# A minibinder against a Lactiplantibacillus prebacteriocin

The starting design was a helical minibinder of 74 residues, modelled against a prebacteriocin from Lactiplantibacillus.

Target sequence: MTKENDIVMVTKLTNQLSVAYKAAEDAEDQDLQALLLKNATALNNDQPYVEVVTALSHDVSEYYIKHHHVSDEVMAIYQSIQADVKAGKVDDKALRRWNLAVGLVMAPVMFGGC

Starting binder: SMKEIIEKALEIYKKNNPESYKEFKEVYEDIKNKSPKELANFMMLLVEHAGDPPSLEDAYDELDELYEELKELL

The predicted pose of the binder on its target:
Amino acid sequence: MTKENDIVMVTKLTNQLSVAYKAAEDAEDQDLQALLLKNATALNNDQPYVEVVTALSHDVSEYYIKHHHVSDEVMAIYQSIQADVKAGKVDDKALRRWNLAVGLVMAPVMFGGC
Amino acid sequence: SMKEIIEKALEIYKKNNPESYKEFKEVYEDIKNKSPKELANFMMLLVEHAGDPPSLEDAYDELDELYEELKELL
Repeated sequence: MTKENDIVMVTKLTNQLSVAYKAAEDAEDQDLQALLLKNATALNNDQPYVEVVTALSHDVSEYYIKHHHVSDEVMAIYQSIQADVKAGKVDDKALRRWNLAVGLVMAPVMFGGC
Repeated sequence: SMKEIIEKALEIYKKNNPESYKEFKEVYEDIKNKSPKELANFMMLLVEHAGDPPSLEDAYDELDELYEELKELL
């Protein structure tokens, strides 16, 4: 079952991916088109928001390392997700700890999140 | 300066994820003399791609504080 905020965040990310995809298409950037389409498809197939954001972050980082550049539209997605995490709309422990927990997170969280 | 903040962040990243550090260092050397916007984008992506756990939670908070400091220079 999806809460209203979850529906809003999924819809927002879907729209942001579409905007970024169009910009990548106009720039004839096939690598960026592919990664954006992959992640938009995952979101449309009801993969959990946190899993899609994590995969997107990985794919964008690989793209950036290869191309040394990233579009404004993709950076706007990052800024939007960071704002949602800071506002408590996304479980920031799952986002950071999912990237951290590829190898397991053991630290207590009693002091996290001022 | 933005470069000083970013180079400090790169040292933190190196300690926590030396494999990815080499790749991000190559990007930094290519973009370090470009616009402040390119430096800010680099820093944001470095912070978000914070390498392997399990020690990275503390490093992420430290990197995020440096990113907030860098944003004040923009």

The binder's second helix lay against target Y64, I65 and H68. Its third helix covered a largely hydrophobic patch formed by target Y64, V70, M75 and Y78, and its fourth made salt bridges with target K86 and R96.

All structures and outcomes here were computed, with each verdict resting on the score of a predicted interface and none on an experiment. Each variant was made from, and compared with, the best design so far, called the reference.

## M44→I

The swap M44→I left computed binding about the same. In the third helix, methionine had reached target M75, Y78, Q79 and Q82. The shorter, branched isoleucine kept only M75 and Y78, and the pose shifted. Covering those two hydrophobic residues may have been enough here. The starting design remained the reference.

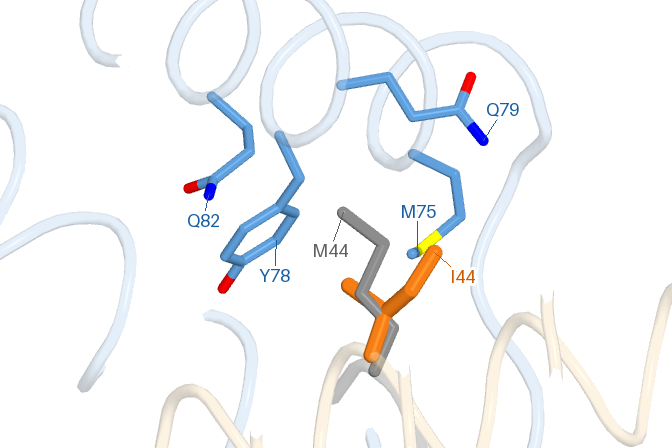
The M44→I swap is shown with the old side chain in gray, the new one in orange, and target M75, Y78, Q79 and Q82 in blue. These views use one predicted model apiece and draw its polar contacts as dashes; a bond that most other predictions lack is treated as absent in the text.

## E68→D

The calculation was indifferent to E68→D, and the swap was not kept. The glutamate in the fourth helix had formed a salt bridge with target K86, whereas aspartate, one methylene shorter, found no lasting partner. That ion pair apparently contributed little.

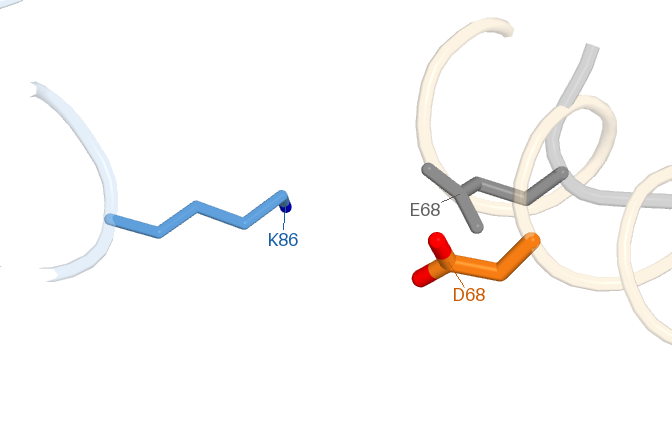
The E68→D swap is shown with target K86.

## E26→Q/L45→I

With E26→Q/L45→I, computed binding went up, and this variant became the reference. Binder position 26, in the second helix, only grazed target H68 before and after. In the third helix, I45 kept leucine's contacts with target Y64, V70 and M75 but exchanged Y78 for S61, while binder F24 lost touch with target Y64. Branching nearer the backbone may have suited the patch, although the simultaneous removal of a negative charge prevented crediting either swap.

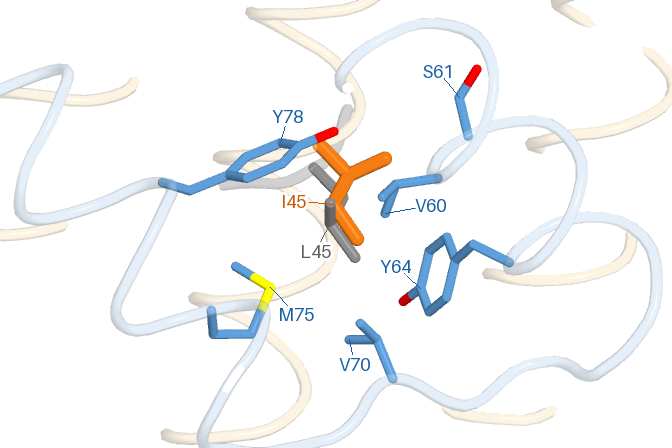
The L45→I swap is shown among target V60, S61, Y64, V70, M75 and Y78.

## P53→E

The P53→E variant was superior by the score and was carried forward. In the reference, this proline in the loop between the third and fourth helices had no persistent target contact, and neither did its replacement. The pose shifted, however, and hydrogen bonds appeared from binder D52 to target S57 and from binder Y67 to target Q82. Removing proline's backbone constraint may have let the binder settle differently.

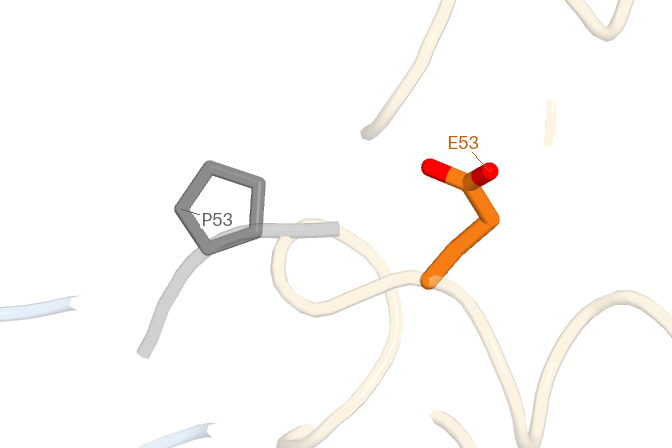
The P53→E swap is shown with the old binder laid onto the new pose and no target residue near enough to draw.

## K37→N/M44→I

Computed binding fell sharply with K37→N/M44→I, and both third-helix swaps were dropped. The short, neutral asparagine lost lysine's salt bridge with target D72. I44 still touched target M75, Y78 and Q79, as methionine had, but binder Y67 lost its hydrogen bond to target Q82. Since M44→I alone had been neutral, the missing salt bridge was the likelier cause, though that earlier comparison used a different reference.

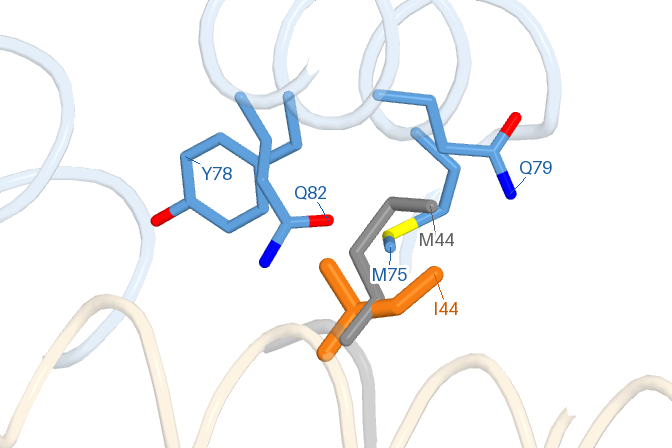
The M44→I swap is shown beside target M75, Y78, Q79 and Q82.

## E23→K

The charge reversal E23→K scored about level with the reference and was not adopted. Both side chains rested on target I65 from the second helix, and elsewhere binder H49 gained a hydrogen bond to target S61. The contact with I65 probably relied on the methylene groups that glutamate and lysine share, whatever the charge at the tip.

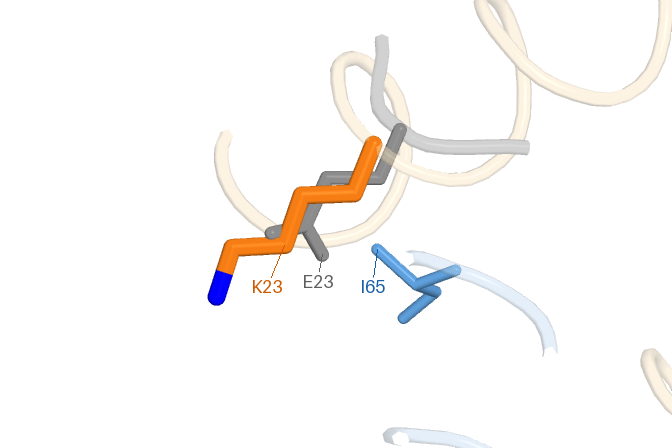
The E23→K swap is shown next to target I65.

## F42→I/E68→D

The calculation strongly disfavored F42→I/E68→D, so the reference stood. Binder F42, in the third helix, had lain against target Y64, while binder E68 by now had no regular partner. The variant could not be placed reliably, leaving its contacts unknown. The earlier tolerance of E68→D pointed toward the loss of aromatic packing, without proving it.

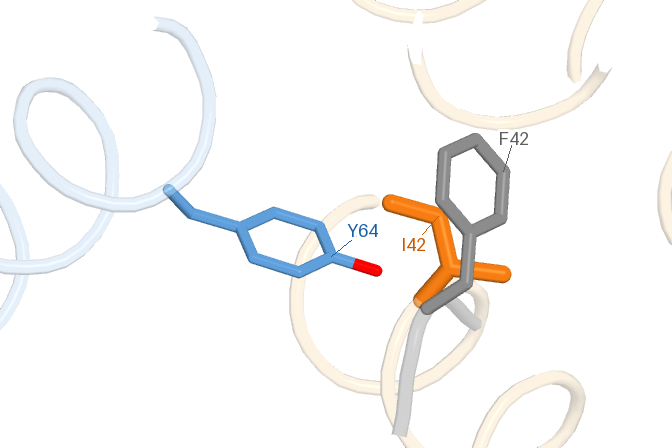
The F42→I swap is shown with target Y64, the variant laid onto the reference pose.

## M44→N

The M44→N variant was expected to be a much weaker binder and was set aside. Methionine had covered target M75, Y78 and Q79; with asparagine, no dependable arrangement emerged. Isoleucine had been tolerated here in the starting design, so the problem was plausibly a short polar amide facing a hydrophobic surface.

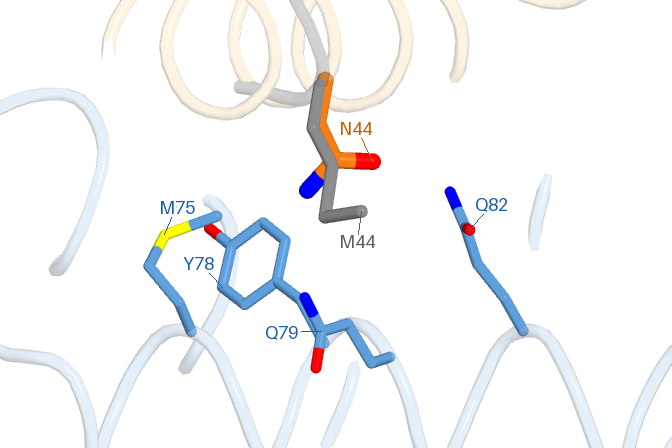
The M44→N swap is overlaid on the reference pose, with target M75, Y78, Q79 and Q82.

## G51→D/Y67→L

The pair G51→D/Y67→L was far inferior by the score and was discarded. Binder G51, late in the third helix, had just brushed target R96, and binder Y67, in the fourth, had leaned on target Q82 and hydrogen-bonded to it. The variant's placement was uncertain. Leucine lacks tyrosine's hydroxyl, and aspartate needs more room than glycine, so either swap could have been responsible.

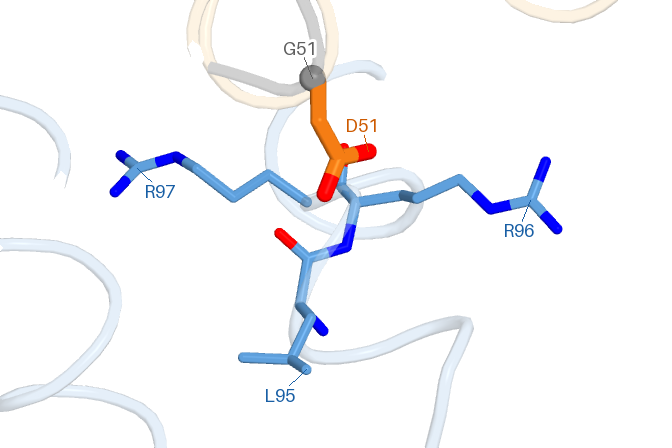
The G51→D swap is overlaid on the reference pose, near target L95, R96 and R97.

## D30→T/E57→L

With D30→T/E57→L, computed binding went down steeply, and neither swap was kept. In the second helix, D30 had met target H68 through both packing and a hydrogen bond, whereas binder E57, in the fourth, had no consistent contact. The prediction gave no trustworthy complex. Threonine may have been a poor substitute for the carboxylate beside histidine, but the two swaps were never separated.

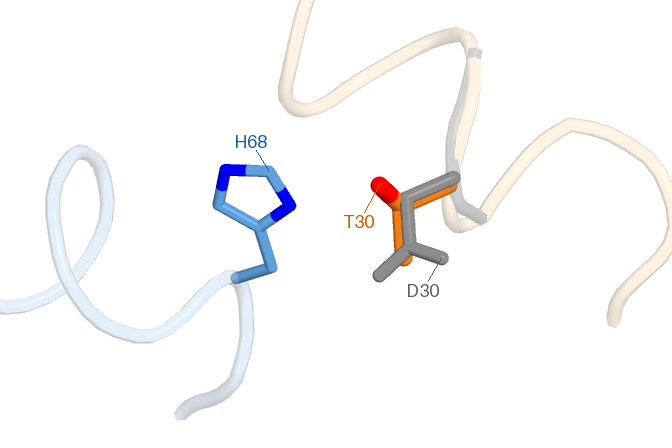
The D30→T swap is shown with target H68, the variant laid onto the reference pose.

## Y60→I

The swap Y60→I was heavily disfavored by the calculation, and tyrosine stayed. Its ring had projected from the fourth helix onto target R96, and without it the binder's position was unresolved. An aromatic face offers arginine a broad surface and a possible cation–π interaction, which isoleucine presumably could not replace.

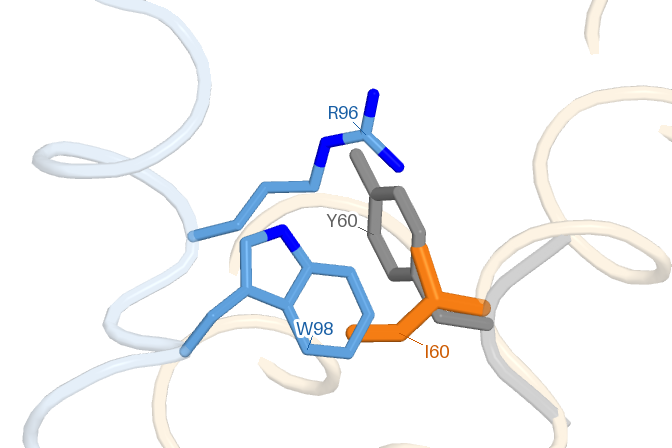
The Y60→I swap is overlaid on the reference pose, beside target R96 and W98.

## F24→I/I45→L

A much weaker binder was predicted for F24→I/I45→L, leaving the reference unchanged. Binder F24, in the second helix, had touched target I65, and binder I45 had sat against target Y64, V70 and M75. The new contacts could not be read with confidence. Leucine at position 45 had been compatible with the starting interface, so the loss of phenylalanine's bulk may have contributed, alone or together with the reversion.

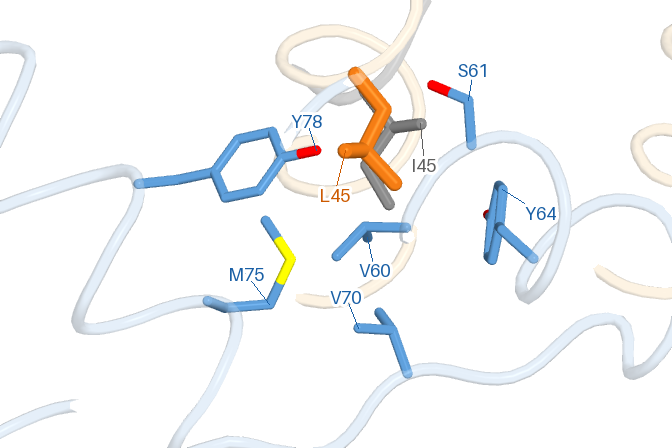
The I45→L swap is overlaid on the reference pose, among target V60, S61, Y64, V70, M75 and Y78.

## N41→L

The N41→L variant was greatly inferior by the score and was not retained. Asparagine, in the third helix, had rested on target M75. Leucine might seem a natural partner for methionine, yet the variant had no well-defined pose. The contacts did not explain this result.

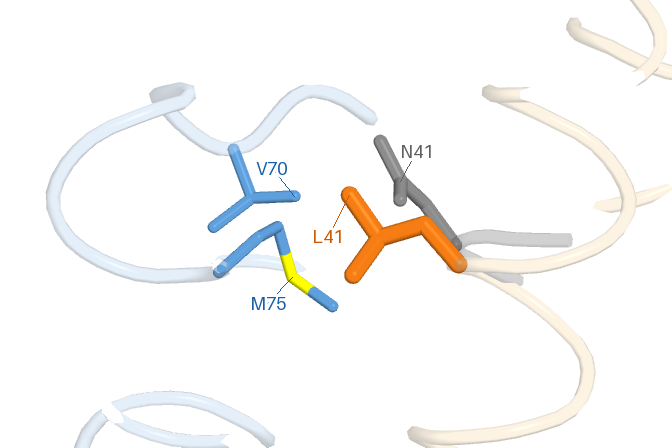
The N41→L swap is overlaid on the reference pose, with target V70 and M75.

## D52→H

The calculation favored D52→H, which became the reference. At the end of the third helix, aspartate had made a hydrogen bond to target S57. Histidine nestled against target V53, T54, S57 and L95, and hydrogen-bonded to target T54, R96 and the backbone of L95. Its flat ring, able to both donate and accept hydrogen bonds, seemed to suit this partly polar site well enough to outweigh the loss of the bond from binder Y67 to target Q82.

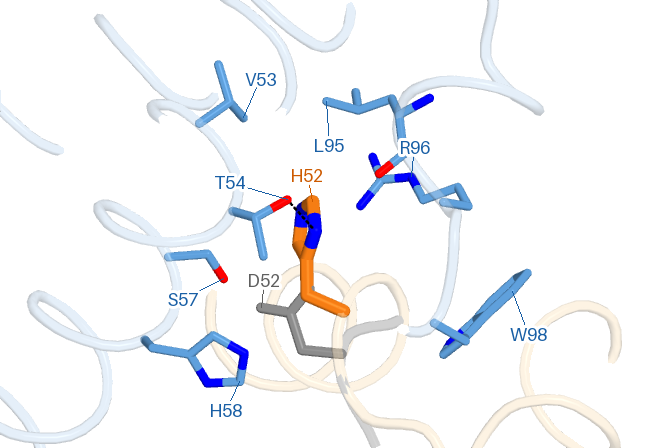
The D52→H swap is shown among target V53, T54, S57, H58, L95, R96 and W98.

## P54→I

Computed binding dropped markedly with P54→I, so proline was retained. It had made only glancing contact with target W98, too little to explain why the variant lacked a reliable placement. Proline often suits the first turn of a helix, and here it may have shaped the start of the binder's fourth helix.

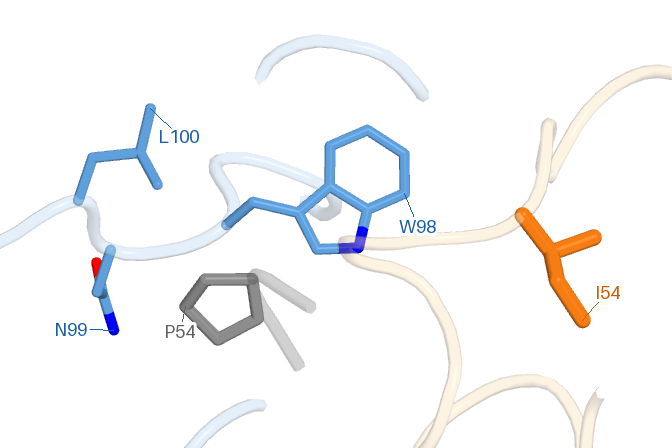
The P54→I swap is overlaid on the reference pose, near target W98, N99 and L100.

## E48→H

The E48→H variant was inferior by the score and was dropped. In the third helix, glutamate had lain on target Y78, formed a salt bridge with target R96 and shared a backbone hydrogen bond with target S57. Histidine kept only the Y78 contact. As the pose shifted, binder H52 gained a hydrogen bond to target S57 but lost the one to the L95 backbone, and binder Y67 met target Q82. Losing the negative charge beside R96 was a plausible cause.

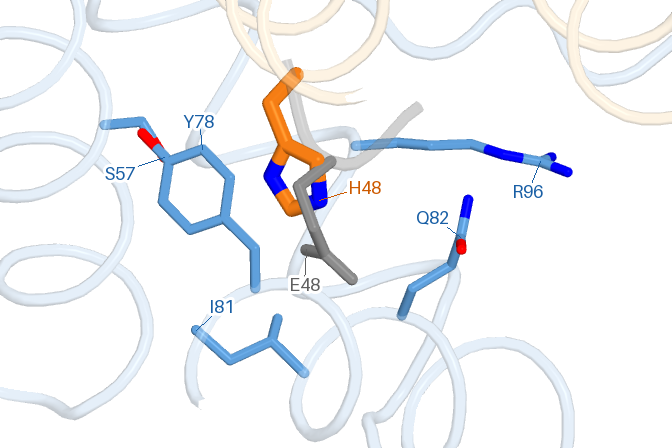
The E48→H swap is shown with target S57, Y78, I81, Q82 and R96.

## E53→K

The swap E53→K was expected to give a weaker binder and was not kept. This loop residue skimmed target W98 as glutamate and target L100 as lysine, so the effect was probably indirect. Binder E48 lost its salt bridge with target R96, and binder H52 lost its hydrogen bonds to target T54 and the L95 backbone. New contacts from binder F24, I45 and H52 to target Y64, S61 and S57, respectively, apparently did not compensate.

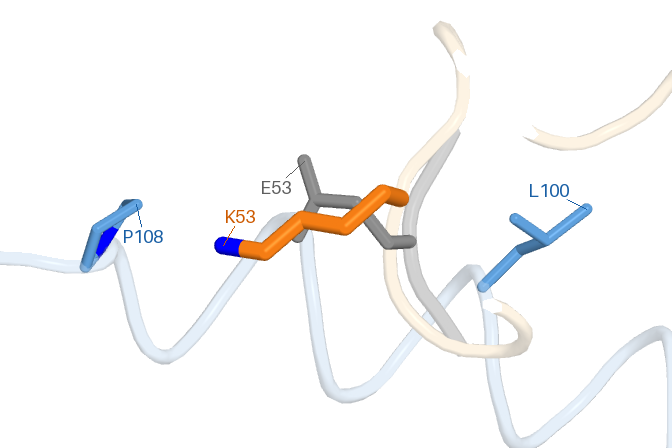
The E53→K swap is shown with target L100 and P108, the old binder laid onto the new pose.

## The final design

The best design carried E26→Q/L45→I/D52→H/P53→E. It was far superior to the start by the score, and its interface was predicted with confidence.

Final binder: SMKEIIEKALEIYKKNNPESYKEFKQVYEDIKNKSPKELANFMMILVEHAGHEPSLEDAYDELDELYEELKELL

The second and third helices kept their hold around target Y64 and M75. The target's loop residue W98 now shared hydrogen bonds with the backbone of binder A50 and G51 and lay against binder E57 and Y60.

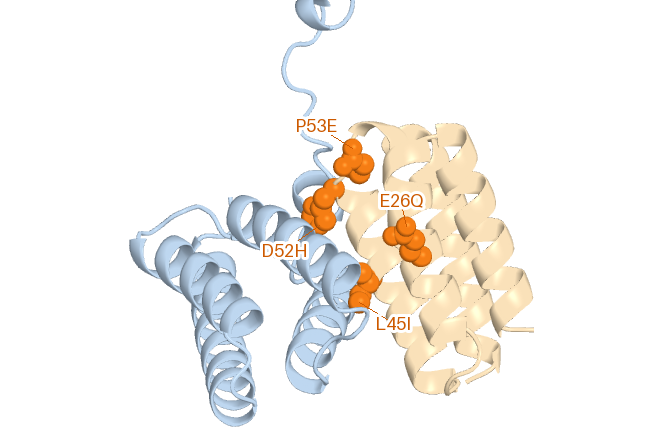
The whole final complex is shown with the target in pale blue, the binder in pale orange, and side chains that differ from the start as orange spheres.

## What this target wants from a binder

The predictions favored hydrophobic cover over target Y64, I65, V70, M75 and Y78, supplied by binder F24, V27, F42, M44 and I45. The evidence was clearest at position 44, where isoleucine alone was tolerated and asparagine was not. Support for the two phenylalanines and I45 came from paired swaps, and V27 was never varied.

Around target R96, the calculation preferred glutamate at binder position 48, histidine at 52 and an aromatic ring at 60. In the binder's loop it favored glutamate at 53 over proline or lysine, followed by proline at 54. Paired swaps also suggested preserving binder K37 opposite target D72, binder D30 beside target H68, and binder G51 and Y67.

Binder positions 23 and 68 tolerated the single swaps tried. The changes to avoid, by these predictions, were placing a short polar residue at binder position 44, removing the acid or the ring beside target R96, and assuming that an aliphatic side chain must help, since both N41→L and P54→I sharply lowered computed binding.